# Shaping a nanobody against a lactococcin 972 family bacteriocin

The starting design is a 120-residue nanobody (VHH) that sits against strands and neighboring loops of its target, a lactococcin 972 family bacteriocin from Micrococcales. All structures here are computed models, and the binding outcomes are predictions drawn from them, not measurements.

Target sequence, possibly one domain of the protein: MATAETSWVGGGYWDRGADNKDVWSFYDHATKVHKASTLGREGTKSSGWIQPGKRAISIQLVKLSGNRAYYDFK

Starting nanobody: EVQLVESGGGLVQAGGSLRLSCAASGFTSSIEIMTWYRQAPGKEREWVAAITSDGNTNYADSVKGRFTISRDNSKNTVYLQMNSLKPEDTAVYYCNVLVEIGLFDFRFYWGQGTQVTVSS

Predicted starting complex, target first:
């Protein structure tokens, strides 16, 4: 399944999706420490906590099903 | 040179209205998100409202139903219509834009701020 979506959530910009190759989560936050994660072929992959003003990035190869994208902030 | 210029701030009585503008110039890439933040004295800067390039809007709970964000893409300008203003809306209001400057590379730009003062 190919999906791609952007939205403003949690006070930040979240770009996430999956296609026939990759699952991704990109999260930008201007003021808060934040994180992006995916669930895919390598299991859960995290950007770690990223300082405000920089993009949090998680991208990996898809598995057959159950690919997921996540964001967080503190 | 890139530039964000806010305007429209001022002094208004409670229950009144103001319209803020932020004109963006000098950007070579499209602006993905235009956002308003505010900062009251002694407090942290807080998010108020955001509008995406395709027109999706989002608002902080404290301003929903009272504030409306909009953008004019032909002028690269974002607006904040503030109605039913309360003293707690008193703050410096900042324009913020998110621009894609390369593959996986995004940058935030801030304006200088405009003062909004709501008297009781």
């Amino acid at each position: 399944m190919a999906t791609a979506e952007t939205s403003w959530v949690g006070g930040g910009y979240w770009d996430r999706g999956a296609d026939n190759k990759d699952v991704w989560s990109f999260y930008d936050h201007a003021t808060k420490v934040h994180k992006a994660s995916t669930l895919g072929r390598e299991g859960t992959k995290s950007s770690g906590w990223i300082q405000p003003g920089k993009r949090a990035i998680s991208i990996q190869l898809v598995k057959l099903s159950g690919n997921r994208a996540y964001y967080d902030f503190k | 040179e890139v530039q964000l210029v806010e305007s429209g701030g001022g002094l208004v009585q409670a229950g009144g209205s103001l319209r803020l503008s932020c004109a963006a110039s000098g950007f070579t890439s499209s602006i993905e998100i235009m956002t308003w933040y505010r900062q009251a004295p002694g407090k942290e800067r807080e998010w108020v409202a955001a509008i995406t390039s395709d027109g999706n809007t989002n608002y902080a709970d404290s301003v929903k139903g009272r504030f409306t964000i909009s953008r004019d893409n032909s002028k690269n300008t974002v607006y904040l219509q503030m109605n039913s203003l309360k003293p707690e809306d008193t703050a410096v209001y900042y324009c913020n834009v998110l621009v894609e400057i390369g593959l996986f590379d995004f940058r935030f730009y801030w304006g200088q701020g405009t003062q909004v003062t709501v008297s009781s």

Residues are numbered sequentially along each chain, with no antibody numbering scheme.

Target W8, on a strand, is surrounded by nanobody I33 and T35 from CDR1, A50 and N58 from CDR2, and framework W47. I33 also touches target Y13. From CDR3, L98 meets target Y13 and D28, F104 meets target F26, and F106 meets target R55. Nanobody F108 and framework Y37 and W110 share the target's stretch from D28 to T31.

Each round makes one substitution in the nanobody and compares it with the current lead, the best design so far.

## Position 108 in CDR3

What does F108E do to the starting design? It is expected to reduce affinity. The original phenylalanine lies against target D28, H29, A30 and G53, whereas the glutamate variant has no reliable modeled placement. Losing the ring and bringing a negative charge near target D28 could both contribute.

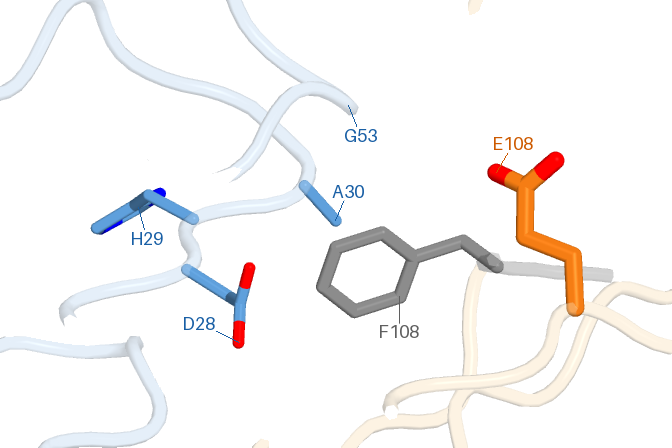
F108E near target D28, H29, A30 and G53, with the old side chain in gray, the new one in orange and target residues in blue. Each close-up shows one of several predicted models, with close polar atoms joined by dashes; the discussion ignores those that don't recur across predictions.

How does F108G fare? It comes out behind in the prediction, with no dependable pose. Glycine adds no charge, but it removes the side chain that covers this target patch and loosens the backbone. Charge alone therefore seems unlikely to explain the position's sensitivity.

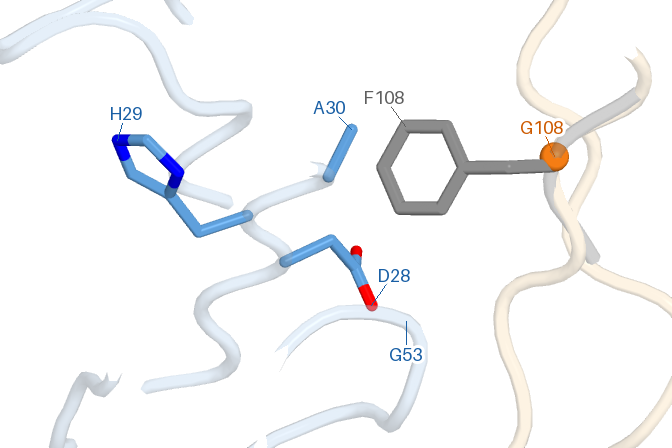
F108G laid onto the earlier design's pose, near target D28, H29, A30 and G53.

What about F108Y? Predicted affinity falls, and the complex is again uncertain. Tyrosine keeps the ring and adds only a hydroxyl, which suggests that the space by target A30 and G53 offers that group too little room or no hydrogen-bond partner.

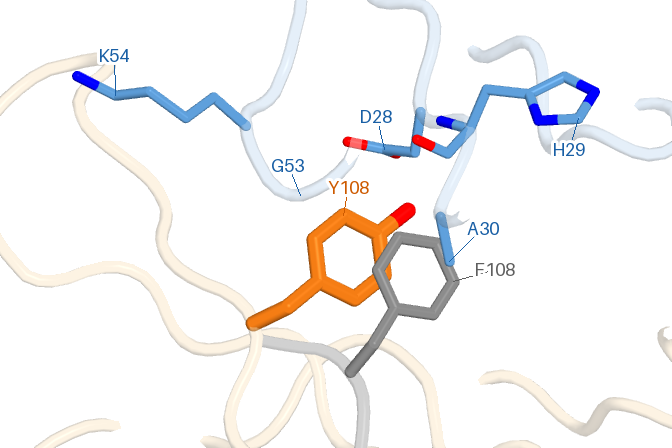
F108Y near target D28, H29, A30, G53 and K54.

And F108H? The predicted effect is negative, and no trustworthy pose emerges. Histidine is aromatic, but smaller and more polar than phenylalanine. Together, these variants suggest that the patch prefers a full-sized, nonpolar ring, and F108 stays.

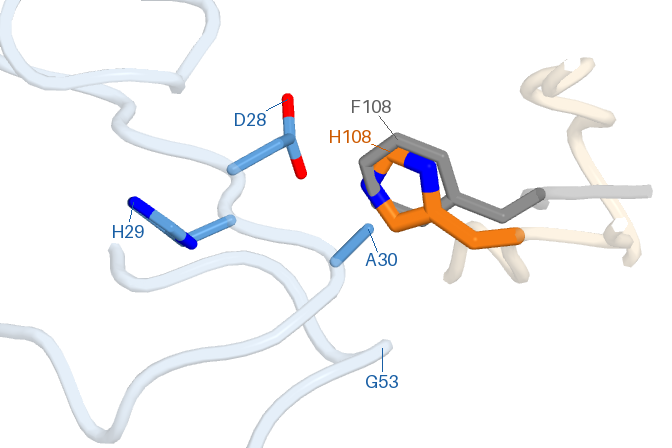
F108H near target D28, H29, A30 and G53.

## The surface facing target W8 and Y13

What happens with N58K in CDR2? It is predicted to diminish binding. The asparagine rests against target W8 and hydrogen-bonds to its backbone, while the lysine variant cannot be placed with confidence. A long, charged side chain may be a poor replacement for a compact amide beside this strand.

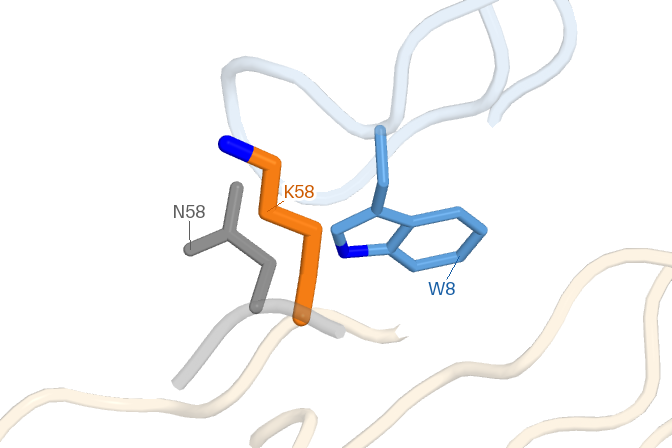
N58K beside target W8.

How does T35Y in CDR1 compare? It comes out behind in the prediction. Threonine touches target W8, and with tyrosine the binding arrangement becomes uncertain. The target's tryptophan already brings a large ring to this spot, so another may crowd it.

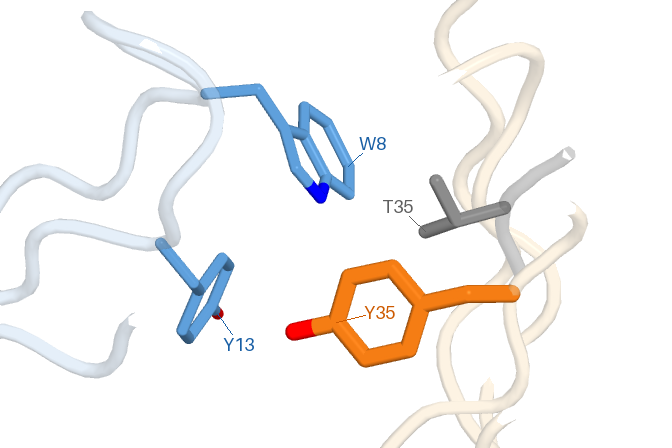
T35Y near target W8 and Y13.

What is the effect of L98Y in CDR3? Predicted affinity falls. Leucine spans target Y13 and D28, but the tyrosine variant yields no reliable pose. Its longer, rigid side chain may not fit where a branched aliphatic one does.

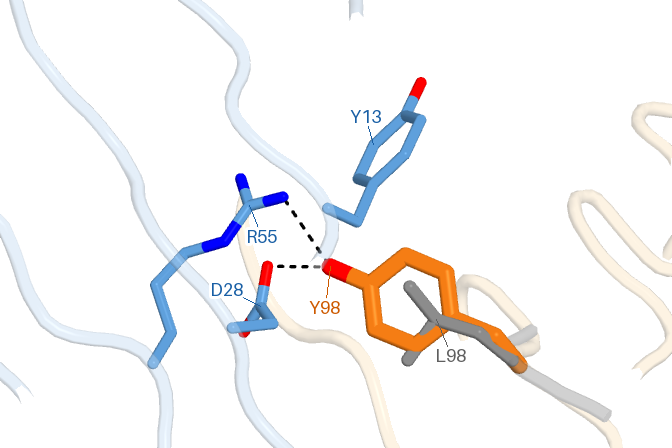
L98Y near target Y13, D28 and R55.

Where does A50W in CDR2 leave the design? It is expected to reduce affinity. Alanine's methyl group sits against target W8, and the tryptophan variant has no convincing placement. The new ring plausibly claims space that the target's own ring needs.

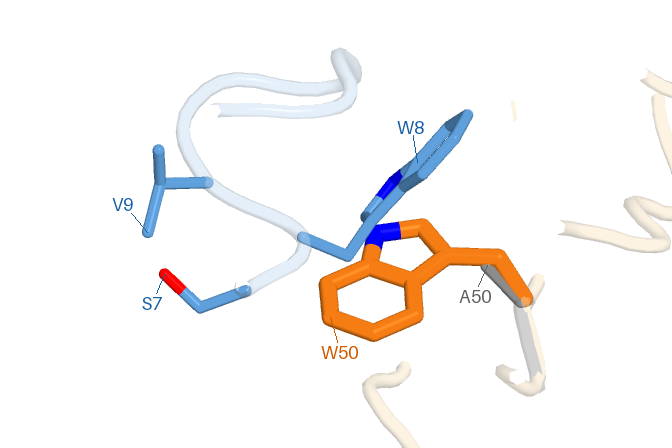
A50W laid onto the earlier design's pose, near target S7, W8 and V9.

What does T52L in CDR2 do? It is expected to enhance affinity. Threonine makes no consistent contact with the target, whereas leucine reaches target T6 and S7, just along the strand from W8. The extra nonpolar reach seems to fill open space at the rim of the interface. This variant becomes the current lead.

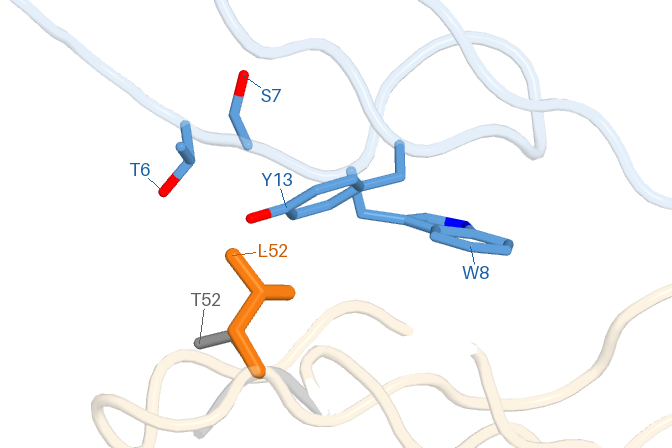
T52L near target T6, S7, W8 and Y13.

How does A50D fare on that lead? The predicted effect is strongly negative. The methyl contact with target W8 gives way to a complex with no dependable pose. Aspartate is bulkier than alanine, and burying its charge against a tryptophan would probably be costly. A50 stays.

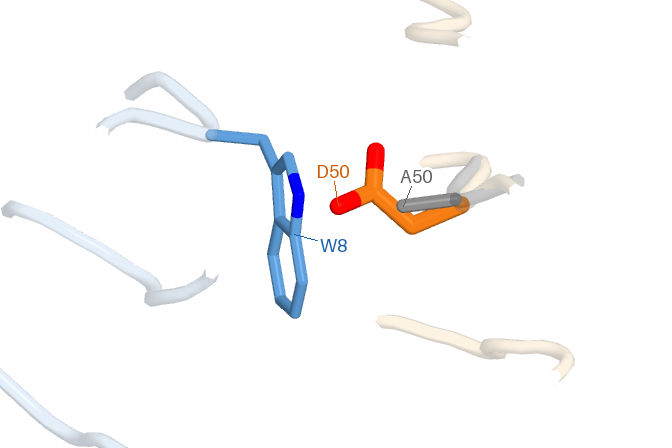
A50D laid onto the earlier design's pose, beside target W8.

## The middle of CDR3

What happens with I101R? Predicted affinity rises. Neither isoleucine nor arginine holds a steady contact with the target, although nanobody F104 now touches target I57. The contacts do not directly explain the gain; arginine may suit an exposed position or shift the loop slightly. I101R joins T52L in the current lead.

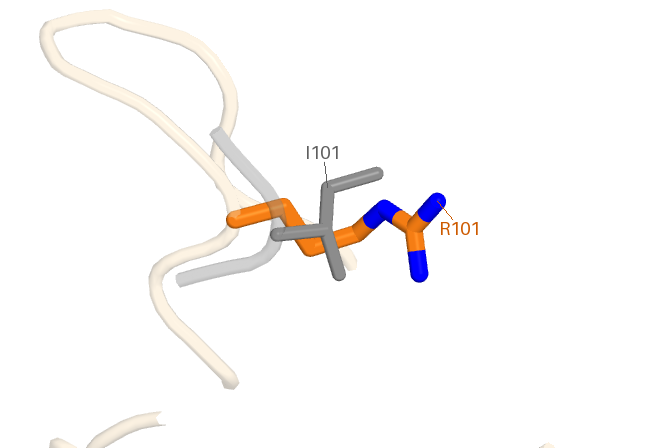
I101R, with no target residue close enough to be drawn.

What about F106I? It is predicted to boost binding. Phenylalanine touches only target R55, while the smaller isoleucine nestles against target D28, K54 and R55. Nanobody E100 gains a salt bridge with target R55, and nanobody L103 meets target F26.

There are apparent costs, since E100 also approaches the like-charged target D15 and nanobody L98 leaves target D28. On balance, the compact, branched side chain seems to let CDR3 settle more favorably. F106I is carried forward.

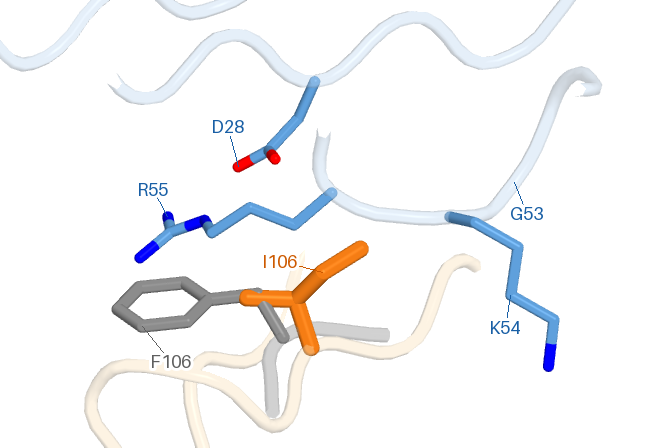
F106I near target D28, G53, K54 and R55.

## CDR1 and CDR2 along the target strand

How does T35W in CDR1 compare with the current lead? Predicted affinity falls sharply. Tryptophan touches target W8, as threonine does, and nanobody L52 and L98 regain contact with target T6 and D28, respectively. However, nanobody F104 loses target F26. As with tyrosine, bulk here probably disturbs the fit, perhaps as far away as CDR3.

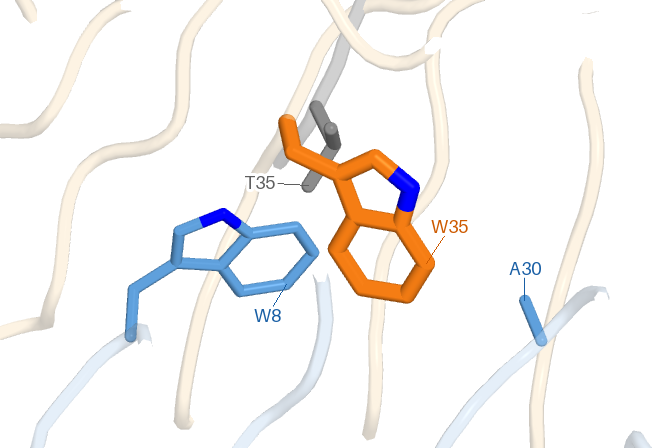
T35W near target W8 and A30.

What does N58L in CDR2 do? It comes out behind in the prediction. Both side chains touch target W8, and the asparagine's earlier hydrogen bond is not evident in the current lead, so the contacts leave the loss unexplained. Taken with the lysine result, it suggests a preference for a small, neutral, polar side chain.

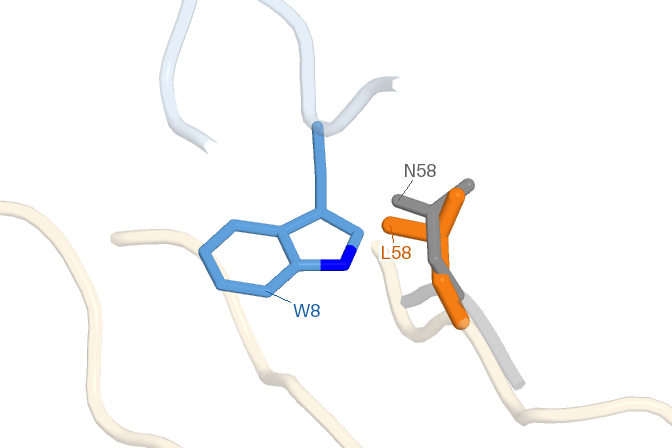
N58L beside target W8.

And A50I? It is expected to reduce affinity substantially. Isoleucine keeps the contact with target W8, and nanobody L98 regains target D28, but nanobody L52 loses target S7 and N58 loses target W8. The larger side chain may wedge CDR2 away from the strand. Aromatic, acidic and aliphatic replacements all trail alanine, which points to limited room.

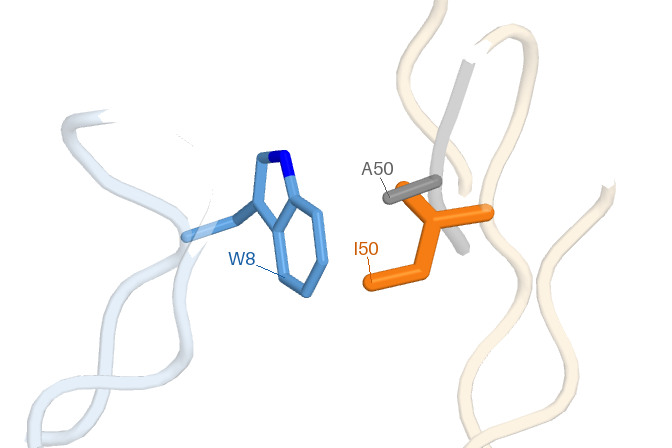
A50I beside target W8.

What is the effect of L52Y? It comes out far behind in the prediction. Leucine touches only target S7 in the current lead, whereas tyrosine lies along target T6, S7 and W8 and hydrogen-bonds to the backbone of S7 and W8. These richer contacts do not explain the drop. The position may reward moderate reach but accommodate a rigid, polar-tipped ring only at a cost. L52 stays.

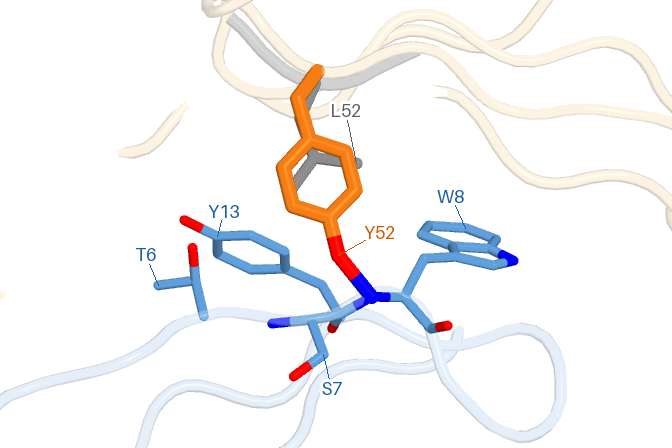
L52Y near target T6, S7, W8 and Y13.

How does I33V in CDR1 fare? The predicted effect is positive. In the current lead, isoleucine touches target W8 but no longer Y13, while valine touches both. Nanobody L52 also reaches target Y13, and L98 returns to target D28. Trimming one carbon apparently lets the surfaces sit closer, and I33V enters the current lead.

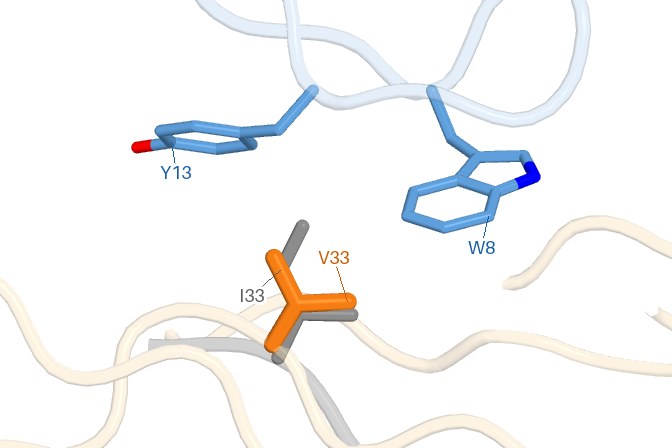
I33V near target W8 and Y13.

What happens with D54N in CDR2? Predicted affinity is essentially unchanged. Aspartate has no lasting target contact, asparagine only grazes target T6, and nanobody L52 picks up that same threonine. The charge at this peripheral position seems to matter little, and the current lead keeps D54.

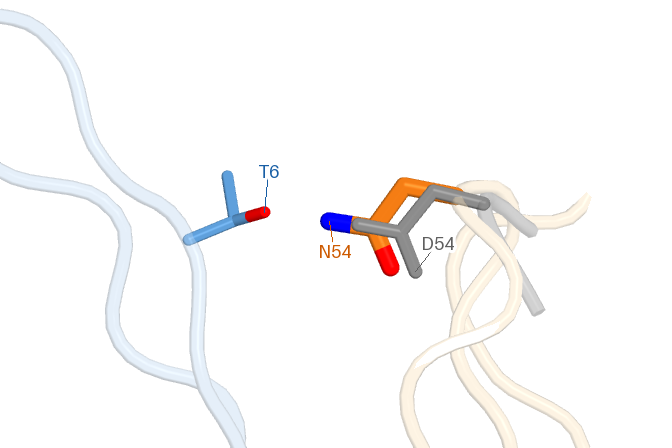
D54N near target T6.

## The assembled interface

The best design combines I33V, T52L, I101R and F106I. It comes out far ahead of the starting design in the prediction, and its interface is modeled with confidence.

Final nanobody: EVQLVESGGGLVQAGGSLRLSCAASGFTSSIEVMTWYRQAPGKEREWVAAILSDGNTNYADSVKGRFTISRDNSKNTVYLQMNSLKPEDTAVYYCNVLVERGLFDIRFYWGQGTQVTVSS

In this model, nanobody E32 hydrogen-bonds to target Y13, the backbone of nanobody L103 hydrogen-bonds to target R55, and framework W47 touches target G11 as well as W8.

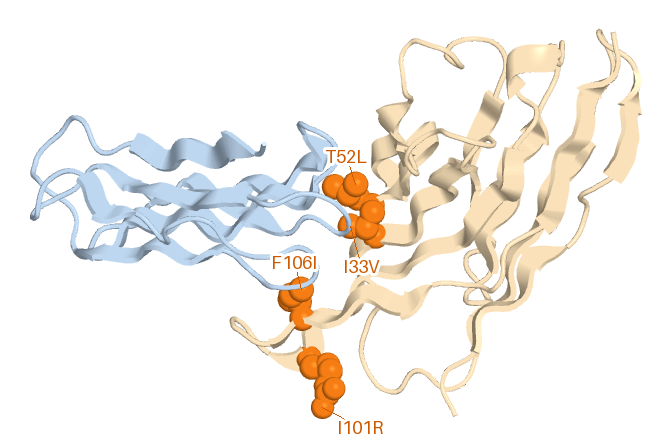
The whole final complex, with the target in pale blue, the nanobody in pale orange and the side chains that differ from the start as orange spheres.

## What this target wants from a binder

Around target W8, the predictions favor compact side chains that leave room for its ring: valine at nanobody position 33, threonine at 35, alanine at 50 and asparagine at 58, alongside framework W47. Nearby, they favor medium-sized aliphatic residues, with L52 meeting target S7 and Y13, and L98 spanning target Y13 and D28.

In CDR3, they favor phenylalanine at 108 against target D28, H29, A30 and G53, a compact isoleucine at 106 against target D28, K54 and R55, and arginine over isoleucine at 101, which has no steady contact. Other positions contribute in the model but are untested by substitution: nanobody L103 and F104 cover target F26, E100 pairs with target R55, and Y37 and W110 meet the loop around target T31.

The predictions argue against large rings at nanobody positions 35, 50, 52 and 98, added bulk or negative charge at 50, lysine or leucine at 58, and even close aromatic relatives of F108. They favor a close fit over added size, and extra contacts alone do not guarantee higher predicted affinity.